# Fitting a minibinder to a SEC-C domain-containing protein

The surface this binder covered combined a helix carrying aromatic and charged side chains, the loop following that helix, and a neighboring patch of strands with an acidic turn. It belonged to a SEC-C domain-containing protein from Prolixibacteraceae.

Target sequence: MLEYIRNEWENVKSSYEKLGDLESVKGGWESEGEIKIIDSERVLWKTFSVKIYIPFNYPKTLPSISETGNAIPKEEDWHVNHDGSCCVGPNTKIYRKLNHNITLKRWLDIVVLPYLFDQVHKLENGFYIGKEHSHGKNGLVNDYKEWWQLDSDNEVINKLELITKKIKYPRNSPCFCGSNNKYKRCHLFAKTFSNIPIEIFKDDLTMILSESATIRITNRFKAPRAQA

The starting design was a helical minibinder of 83 residues: QKKEDKFSFFGAHGYLAFLMYYIFSNFSRKEIIEILKEIKERFPGNKELPPLLAELIAALEDSDDSFESVFKDFRRRLRRRRQ

Modelled complex:
């Protein structure tokens, strides 16, 4: 285990005392334990059993967390991915929140804890805090539209292709949005953080293209097959 | 325990304490105001919480002080009224 991962995890355990030590697993490290949801008056609202996975290439791939105590329904409307992991947001949004200081403790404090607080709120009151935006497959493209101030899926796709193919779009050329304004005065300010790994944009583009193309196809591919 | 009982046990004070950590971690002042307005509309049968949220929203709109400072002062005033 890399020395900086060990040091970061010791810092995590100082605040998350019920999380276990990291153990080697396929592709990374894993910890099992509990996270307590405690309010500003130190009242305990819920204790979640969790499993945290840290990939070997962290921070180029973000960690994941799964709730293992069956407290959160494993459904898209409850923001649980198909693999059982918690859907804590689009990866580019998470990198934007962490900004230039990516640590495991900050990921827990500013990404995971708010997700778990929101789950407690929905369990208690029947709805999430804040606006419920589209989640899962559609939420990704909508987050890019909001972030980059774009109006259509195609504009998002065009920008992602520029980023992922490392195409230098001329600053004085007509903008890719079709507005006929110069790129430098139209969408150059759509924020691409230099600290976001290009692989994240590639993975997101792949998912968006799959969603755009596949509604009819997924119905056919979801048909049951004989299972072993 | 029923959700009604949870609100009675902690009341509006407990609910706001729950929100404080979440709000500080995630949202701008403008976003916090929008969230509080939405929550105020989601509890139409609760007679205690919506007026308190309206007061907190007004305090945030009327002050340039930090959210934490505004909220601490609001909570102090709330405790005095519940005696």
């Amino acid at each position: 285990m890399l020395e900086y991962i060990r040091n970061e995890w010791e810092n995590v355990k100082s605040s998350y005392e019920k999380l276990g030590d990291l153990e080697s697993v396929k592709g990374g490290w894993e910890s099992e334990g509990e996270i307590k949801i405690i309010d500003s008056e130190r009242v305990l609202w819920k204790t979640f059993s969790v499993k945290i996975y840290i990939p070997f290439n962290y921070p180029k791939t973000l960690p994941s967390i799964s709730e293992t105590g069956n407290a959160i329904p494993k459904e898209e409307d409850w923001h649980v991915n198909h693999d059982g992991s918690c859907c804590v947001g689009p990866n580019t949004k998470i990198y934007r929140k962490l900004n230039h200081n990516i640590t495991l403790k900050r990921w827990l404090d500013i990404v995971v804890l708010p997700y778990l607080f929101d789950q407690v709120h929905k369990l208690e009151n029947g709805f999430y805090i804040g606006k419920e935006h589209s989640h899962g497959k559609n939420g990704l493209v909508n987050d890019y539209k909001e972030w980059w101030q774009l109006d259509s899926d195609n504009e998002v796709i065009n920008k992602l292709e520029l980023i992922t193919k490392k195409i230098k779009y001329p600053r004085n050329s007509p903008c890719f949005c079709g507005s006929n304004n110069k790129y430098k005065r139209c969408h150059l300010f759509a924020k691409t953080f230099s600290n976001i790994p290009i692989e994240i944009f590639k993975d997101d583009l792949t998912m968006i293209l799959s969603e755009s193309a596949t509604i009819r196809i997924t119905n056919r591919f979801k048909a049951p097959r004989a299972q072993a | 325990q029923k959700k009604e009982d949870k609100f009675s046990f902690f009341g509006a004070h407990g609910y706001l304490a729950f929100l404080m950590y979440y709000i500080f971690s995630n949202f701008s002042r403008k976003e916090i105001i929008e969230i509080l307005k939405e929550i105020k509309e989601r509890f139409p049968g609760n007679k205690e919480l919506p007026p308190l949220l309206a007061e907190l929203i007004a305090a945030l709109e009327d002050s340039d002080d930090s959210f934490e400072s505004v909220f601490k002062d609001f909570r102090r005033r709330l405790r005095r009224r519940r005696q």

All structures and binding effects here were computed, and none was measured. Each variant was built on the best design so far and compared with it. Replacements always refer to the binder.

## The binder's second helix and its neighbors

Adding L19Y and Y21F was predicted to make binding far weaker. In the starting design, binder L19 lay against target I129, and binder Y21 against target L113 and F117. The variant had no reliable pose and was dropped. Tyrosine may have been too bulky at 19, but the two replacements could not be separated.

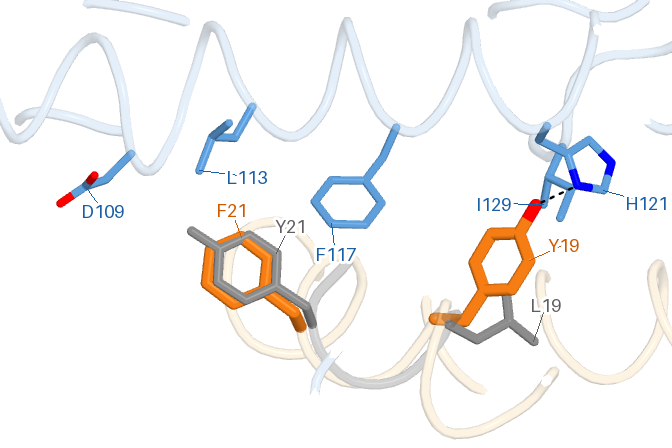
Y21F and L19Y near target L113, F117, H121 and I129, with old side chains in gray, new ones in orange and target residues in blue. Each close-up shows one of several predicted models, with close polar atoms joined by dashes; the discussion ignores those that don't recur across predictions.

With Y15W, the complex was expected to form far less readily. Binder Y15 had both rested against target H121 and hydrogen-bonded to it, whereas the tryptophan variant could not be placed with confidence. Tryptophan is larger and lacks the hydroxyl, so the fit probably depended on tyrosine's shape and polar tip. Y15 stayed.

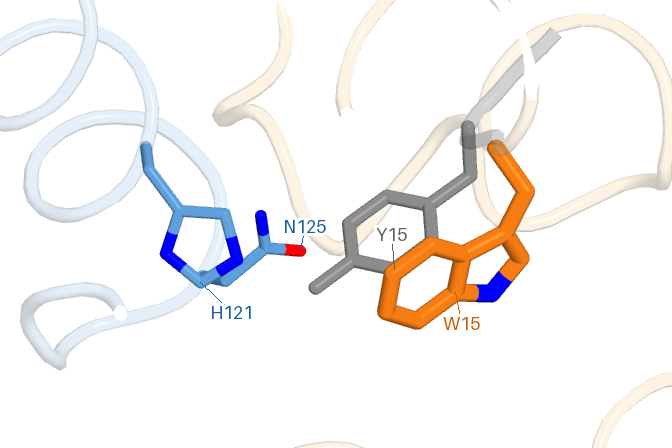
Y15W beside target H121 and N125, with the variant laid onto the earlier pose.

For F10G with N26S, predicted binding was about the same, and neither was kept. Binder position 10 had no consistent target contact before or after. N26 had hydrogen-bonded to target K97 and leaned on P114, while the shorter serine only grazed P114. Binder F27 meanwhile met target G130. The K97 bond thus seemed dispensable.

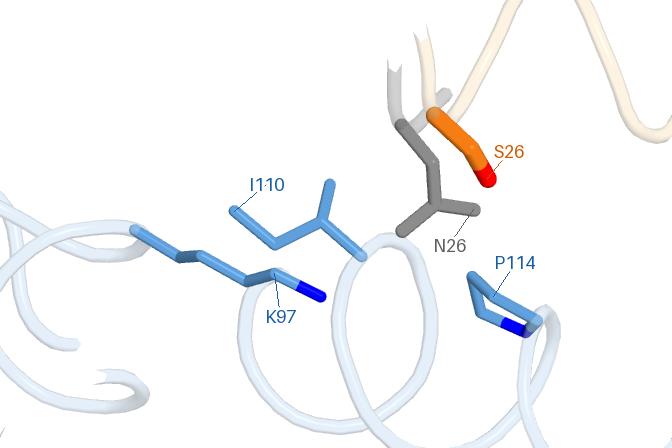
N26S with target K97, I110 and P114.

K3M with R42I was computed to be strongly unfavorable and was discarded. Binder K3 had only brushed target E124, but R42 lay against target F127. No convincing pose remained. Arginine can stretch along an aromatic ring in a way that short, branched isoleucine cannot, which made R42I a plausible but unproven cause.

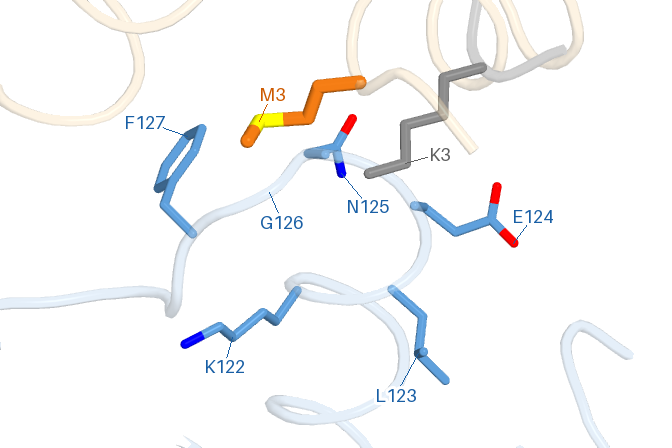
K3M near target E124, N125 and F127, with the variant laid onto the earlier pose.

When Y15R and F18M were introduced, modelled binding declined sharply, again without a dependable pose. Binder Y15 had engaged target H121, and F18 had nestled among target W45, F117, V120 and H121. Such a ring-lined hollow would be expected to suit phenylalanine better than flexible methionine, although either replacement could have done the damage. Both aromatics were retained.

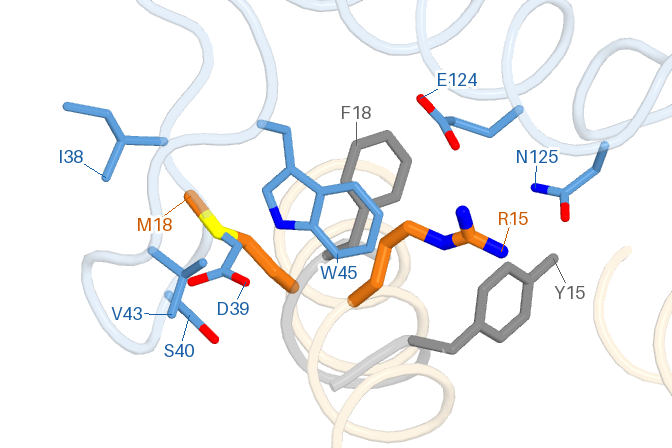
F18M and Y15R near target I38, W45, E124 and N125, with the variant laid onto the earlier pose.

## Around the target's D39, S40 and E41

Adding Y21E was predicted to make binding tighter, and this became the best design so far. The binder's tyrosine had faced target L113 and F117, whereas the glutamate lay against target D39 and S40. Elsewhere, binder N26 lost its bond to target K97, and binder I35 left target G130. These contacts did not readily explain the gain, especially with one acid now beside another.

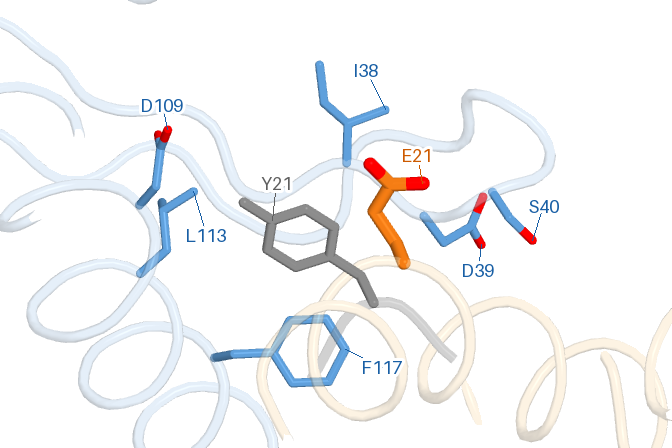
Y21E among target D39, S40, L113 and F117.

With A17R and A59E, the complex was expected to form less readily, so both were left behind. Binder A17 had sat against target D39 and E41, with backbone hydrogen bonds to S40. Arginine formed salt bridges to both acids but gave up those bonds, and the pose shifted. Binder E21 gained a hydrogen bond to S40, while binder M20 lost touch with it. Position 59 made no steady target contact either way.

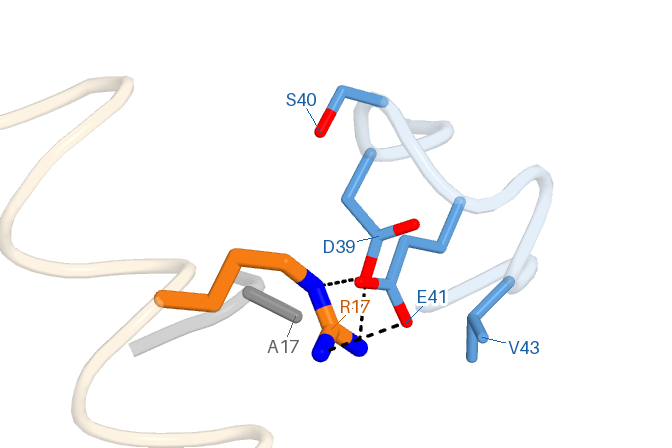
A17R with target D39, S40 and E41.

For A17R alone, predicted binding also deteriorated, and alanine stayed. The same salt bridges displaced the backbone bonds to target S40. Binder F7 and M20 lost target N125 and S40, respectively, although binder I35 regained target G130. The likely lesson was that a small side chain let the backbones approach closely, and that this was worth more than exposed charge pairs.

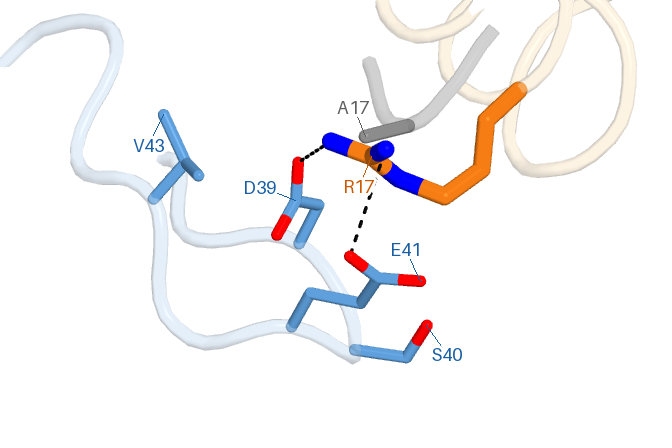
A17R beside target D39, S40, E41 and V43.

F7I with E21D was computed to be unfavorable and was not kept. Binder F7 had touched target W45 and N125, but isoleucine reached only W45. The aspartate hydrogen-bonded to target S40 while bringing its negative charge close to target D39. The pose moved, and binder A17 lost its backbone bonds to S40. Repulsion from the shorter acid may have contributed, though F7I was not tested separately.

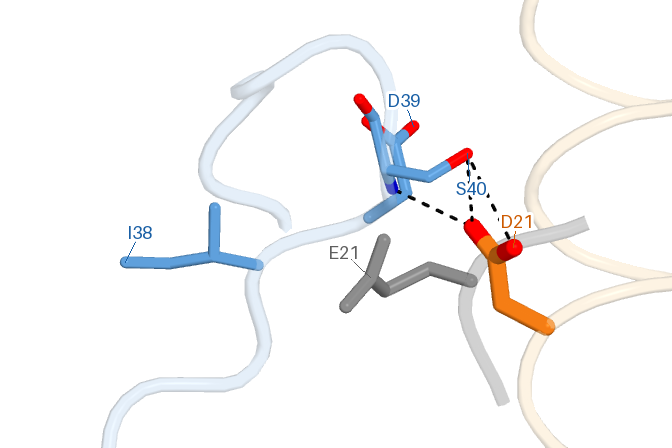
E21D with target I38, D39 and S40.

## The target's helix and the loop beyond it

When N26R and I39L were introduced, modelled binding improved greatly, giving a new best design so far. Binder R26 rested on target P114, as asparagine had. Binder I39 had scarcely reached target I129, but leucine settled against both F127 and I129. Binder Y22 also gained a hydrogen bond to target D118. Leucine's branching, farther from the backbone, plausibly suited this hydrophobic loop, but the credit belonged to the pair.

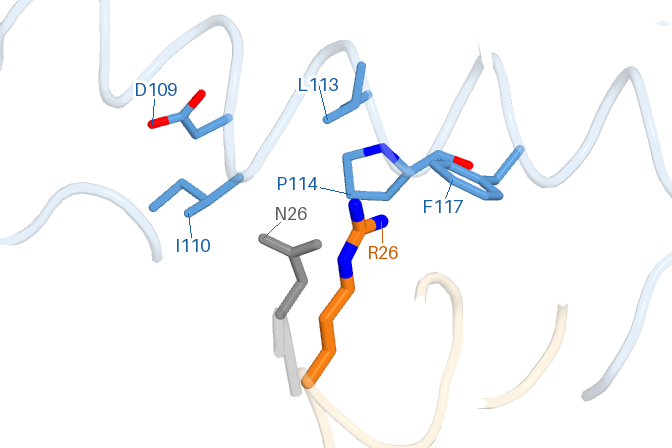
N26R near target I110, L113, P114 and F117.

Adding Q1M and E4L was predicted to make binding weaker, and the variant was set aside. Neither binder position touched the target consistently, before or after, so the contacts offered no explanation.

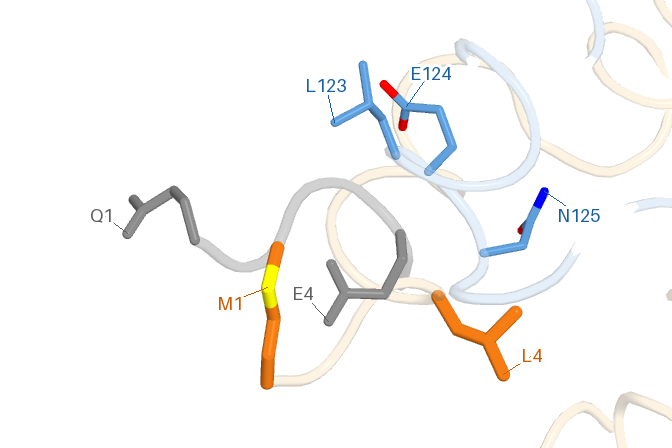
E4L and Q1M with target L123, E124 and N125.

## The acidic turn and the interface rim

With E4L and A17R, the complex was expected to form far less readily, and the pair was rejected. Binder L4 just grazed target N125, where glutamate had made no steady contact. R17 again traded the backbone bonds to target S40 for salt bridges with D39 and E41, and binder M20 came away from S40. This echoed the earlier arginine variants, though it did not account for the larger drop.

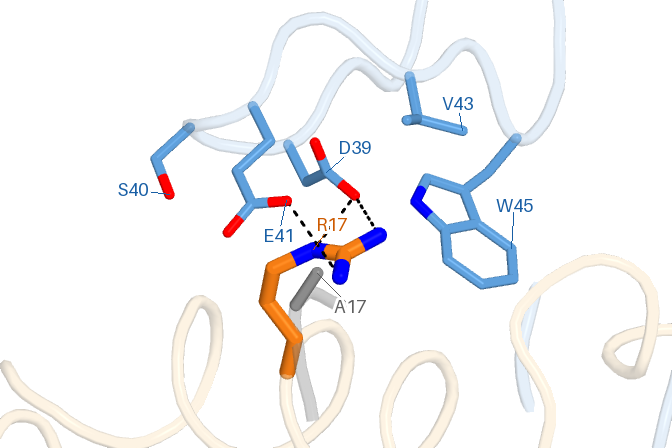
A17R near target D39, S40, E41 and W45.

For E4L with M20Q, predicted binding improved, and both were carried into the best design so far. Binder position 4 still had no steady target contact. Methionine at 20 had simply leaned on target S40, while glutamine kept that contact and added a hydrogen bond. An amide is a natural partner for serine, making M20Q the likelier contributor, although it was never tried alone.

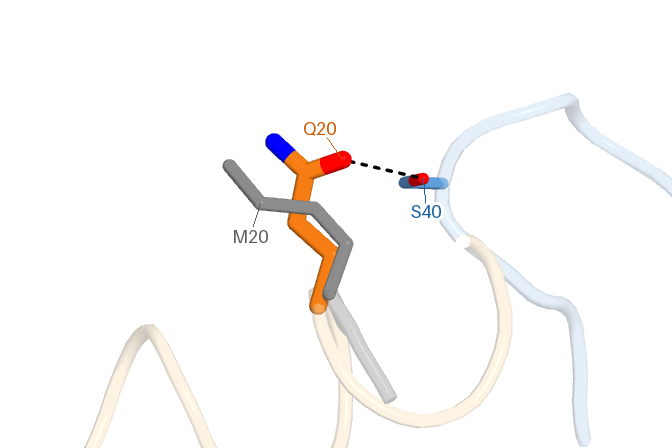
M20Q beside target S40.

Q20M with R26F was computed to be strongly unfavorable, so Q20 and R26 remained. Methionine lost the hydrogen bond and hardly reached target S40. Phenylalanine spread over target I110, L113 and P114, where arginine had met only P114, and binder K6 and F10 picked up target E124 and W45. However, binder L39 lost target I129. The added packing apparently could not offset the losses at S40 and I129.

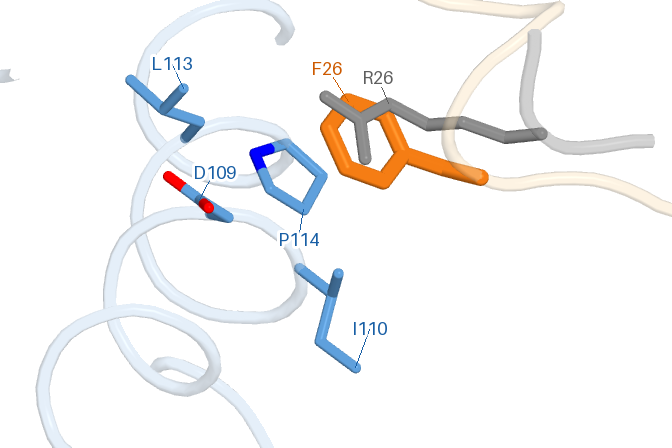
R26F with target I110, L113 and P114.

When L4Y and R79M were introduced, modelled binding held roughly steady, and the variant was not adopted. Binder position 4 stayed without regular target contact, and methionine at 79 gave up the salt bridge to target E41. That bridge seemed to matter little, perhaps because binder R75 also paired with E41.

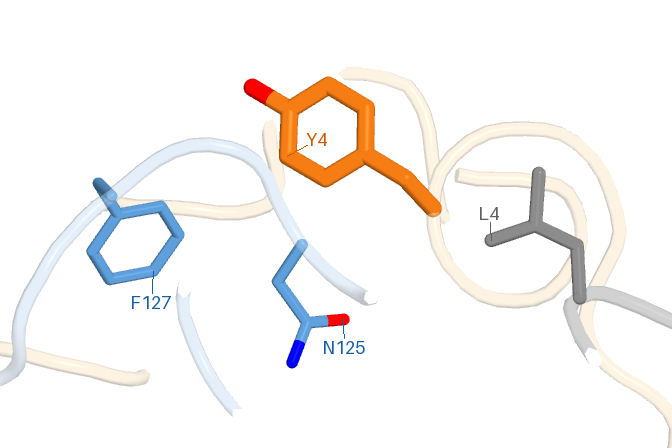
L4Y near target N125 and F127, with the old binder laid onto the new pose.

Adding A17R to this more developed binder was predicted to make binding weaker, and it was not kept. Arginine once more paired with target D39 and E41 at the expense of alanine's backbone bonds to S40. Binder F10 gained target W45, but the preference for alanine persisted.

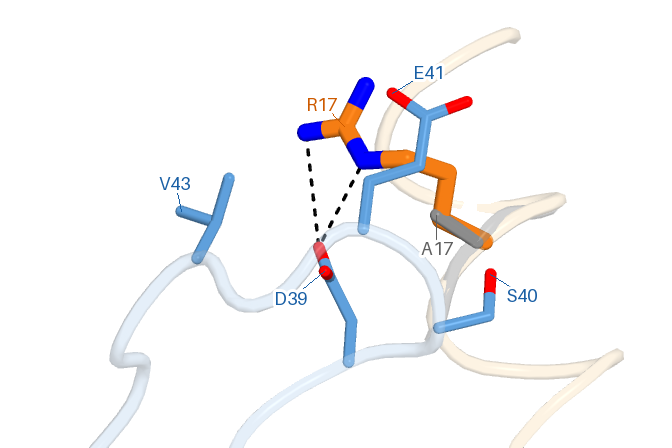
A17R alongside target D39, S40, E41 and V43.

## The whole interface

The best design overall carried E4L, M20Q, Y21E, N26R and I39L. It was predicted to bind far better than the starting design, with a confidently modelled interface.

Final sequence: QKKLDKFSFFGAHGYLAFLQEYIFSRFSRKEIIEILKELKERFPGNKELPPLLAELIAALEDSDDSFESVFKDFRRRLRRRRQ

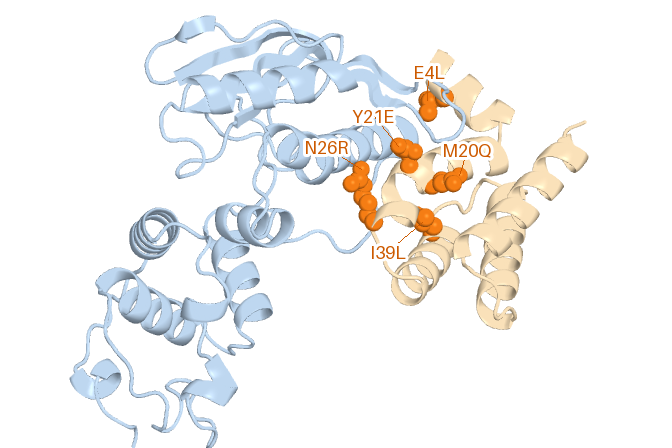
The final complex, with the target in pale blue, the binder in pale orange and side chains that differ from the start as orange spheres.

The predictions favored an aromatic center on the binder's second helix: Y15 hydrogen-bonded to target H121, F18 among target W45, F117, V120 and H121, and Y22 against target F117 and I129 with its hydroxyl at D118. At target S40, they favored a small residue at binder position 17, preserving the backbone bonds, along with glutamine at 20 and glutamate at 21.

Target F127 and I129 appeared to want hydrophobic cover, supplied by binder I23, L39, F43 and the long side chain of R42. Binder R26 lay on target P114, though its benefit was seen only together with L39. Binder R75 and R79 paired with target E41, but R79 looked optional.

The predictions argued most directly against tryptophan at 15 and arginine at 17, however inviting the nearby acids looked. Paired replacements also suggested caution with tyrosine at 19, aspartate at 21, phenylalanine at 26, and the loss of F18 or R42.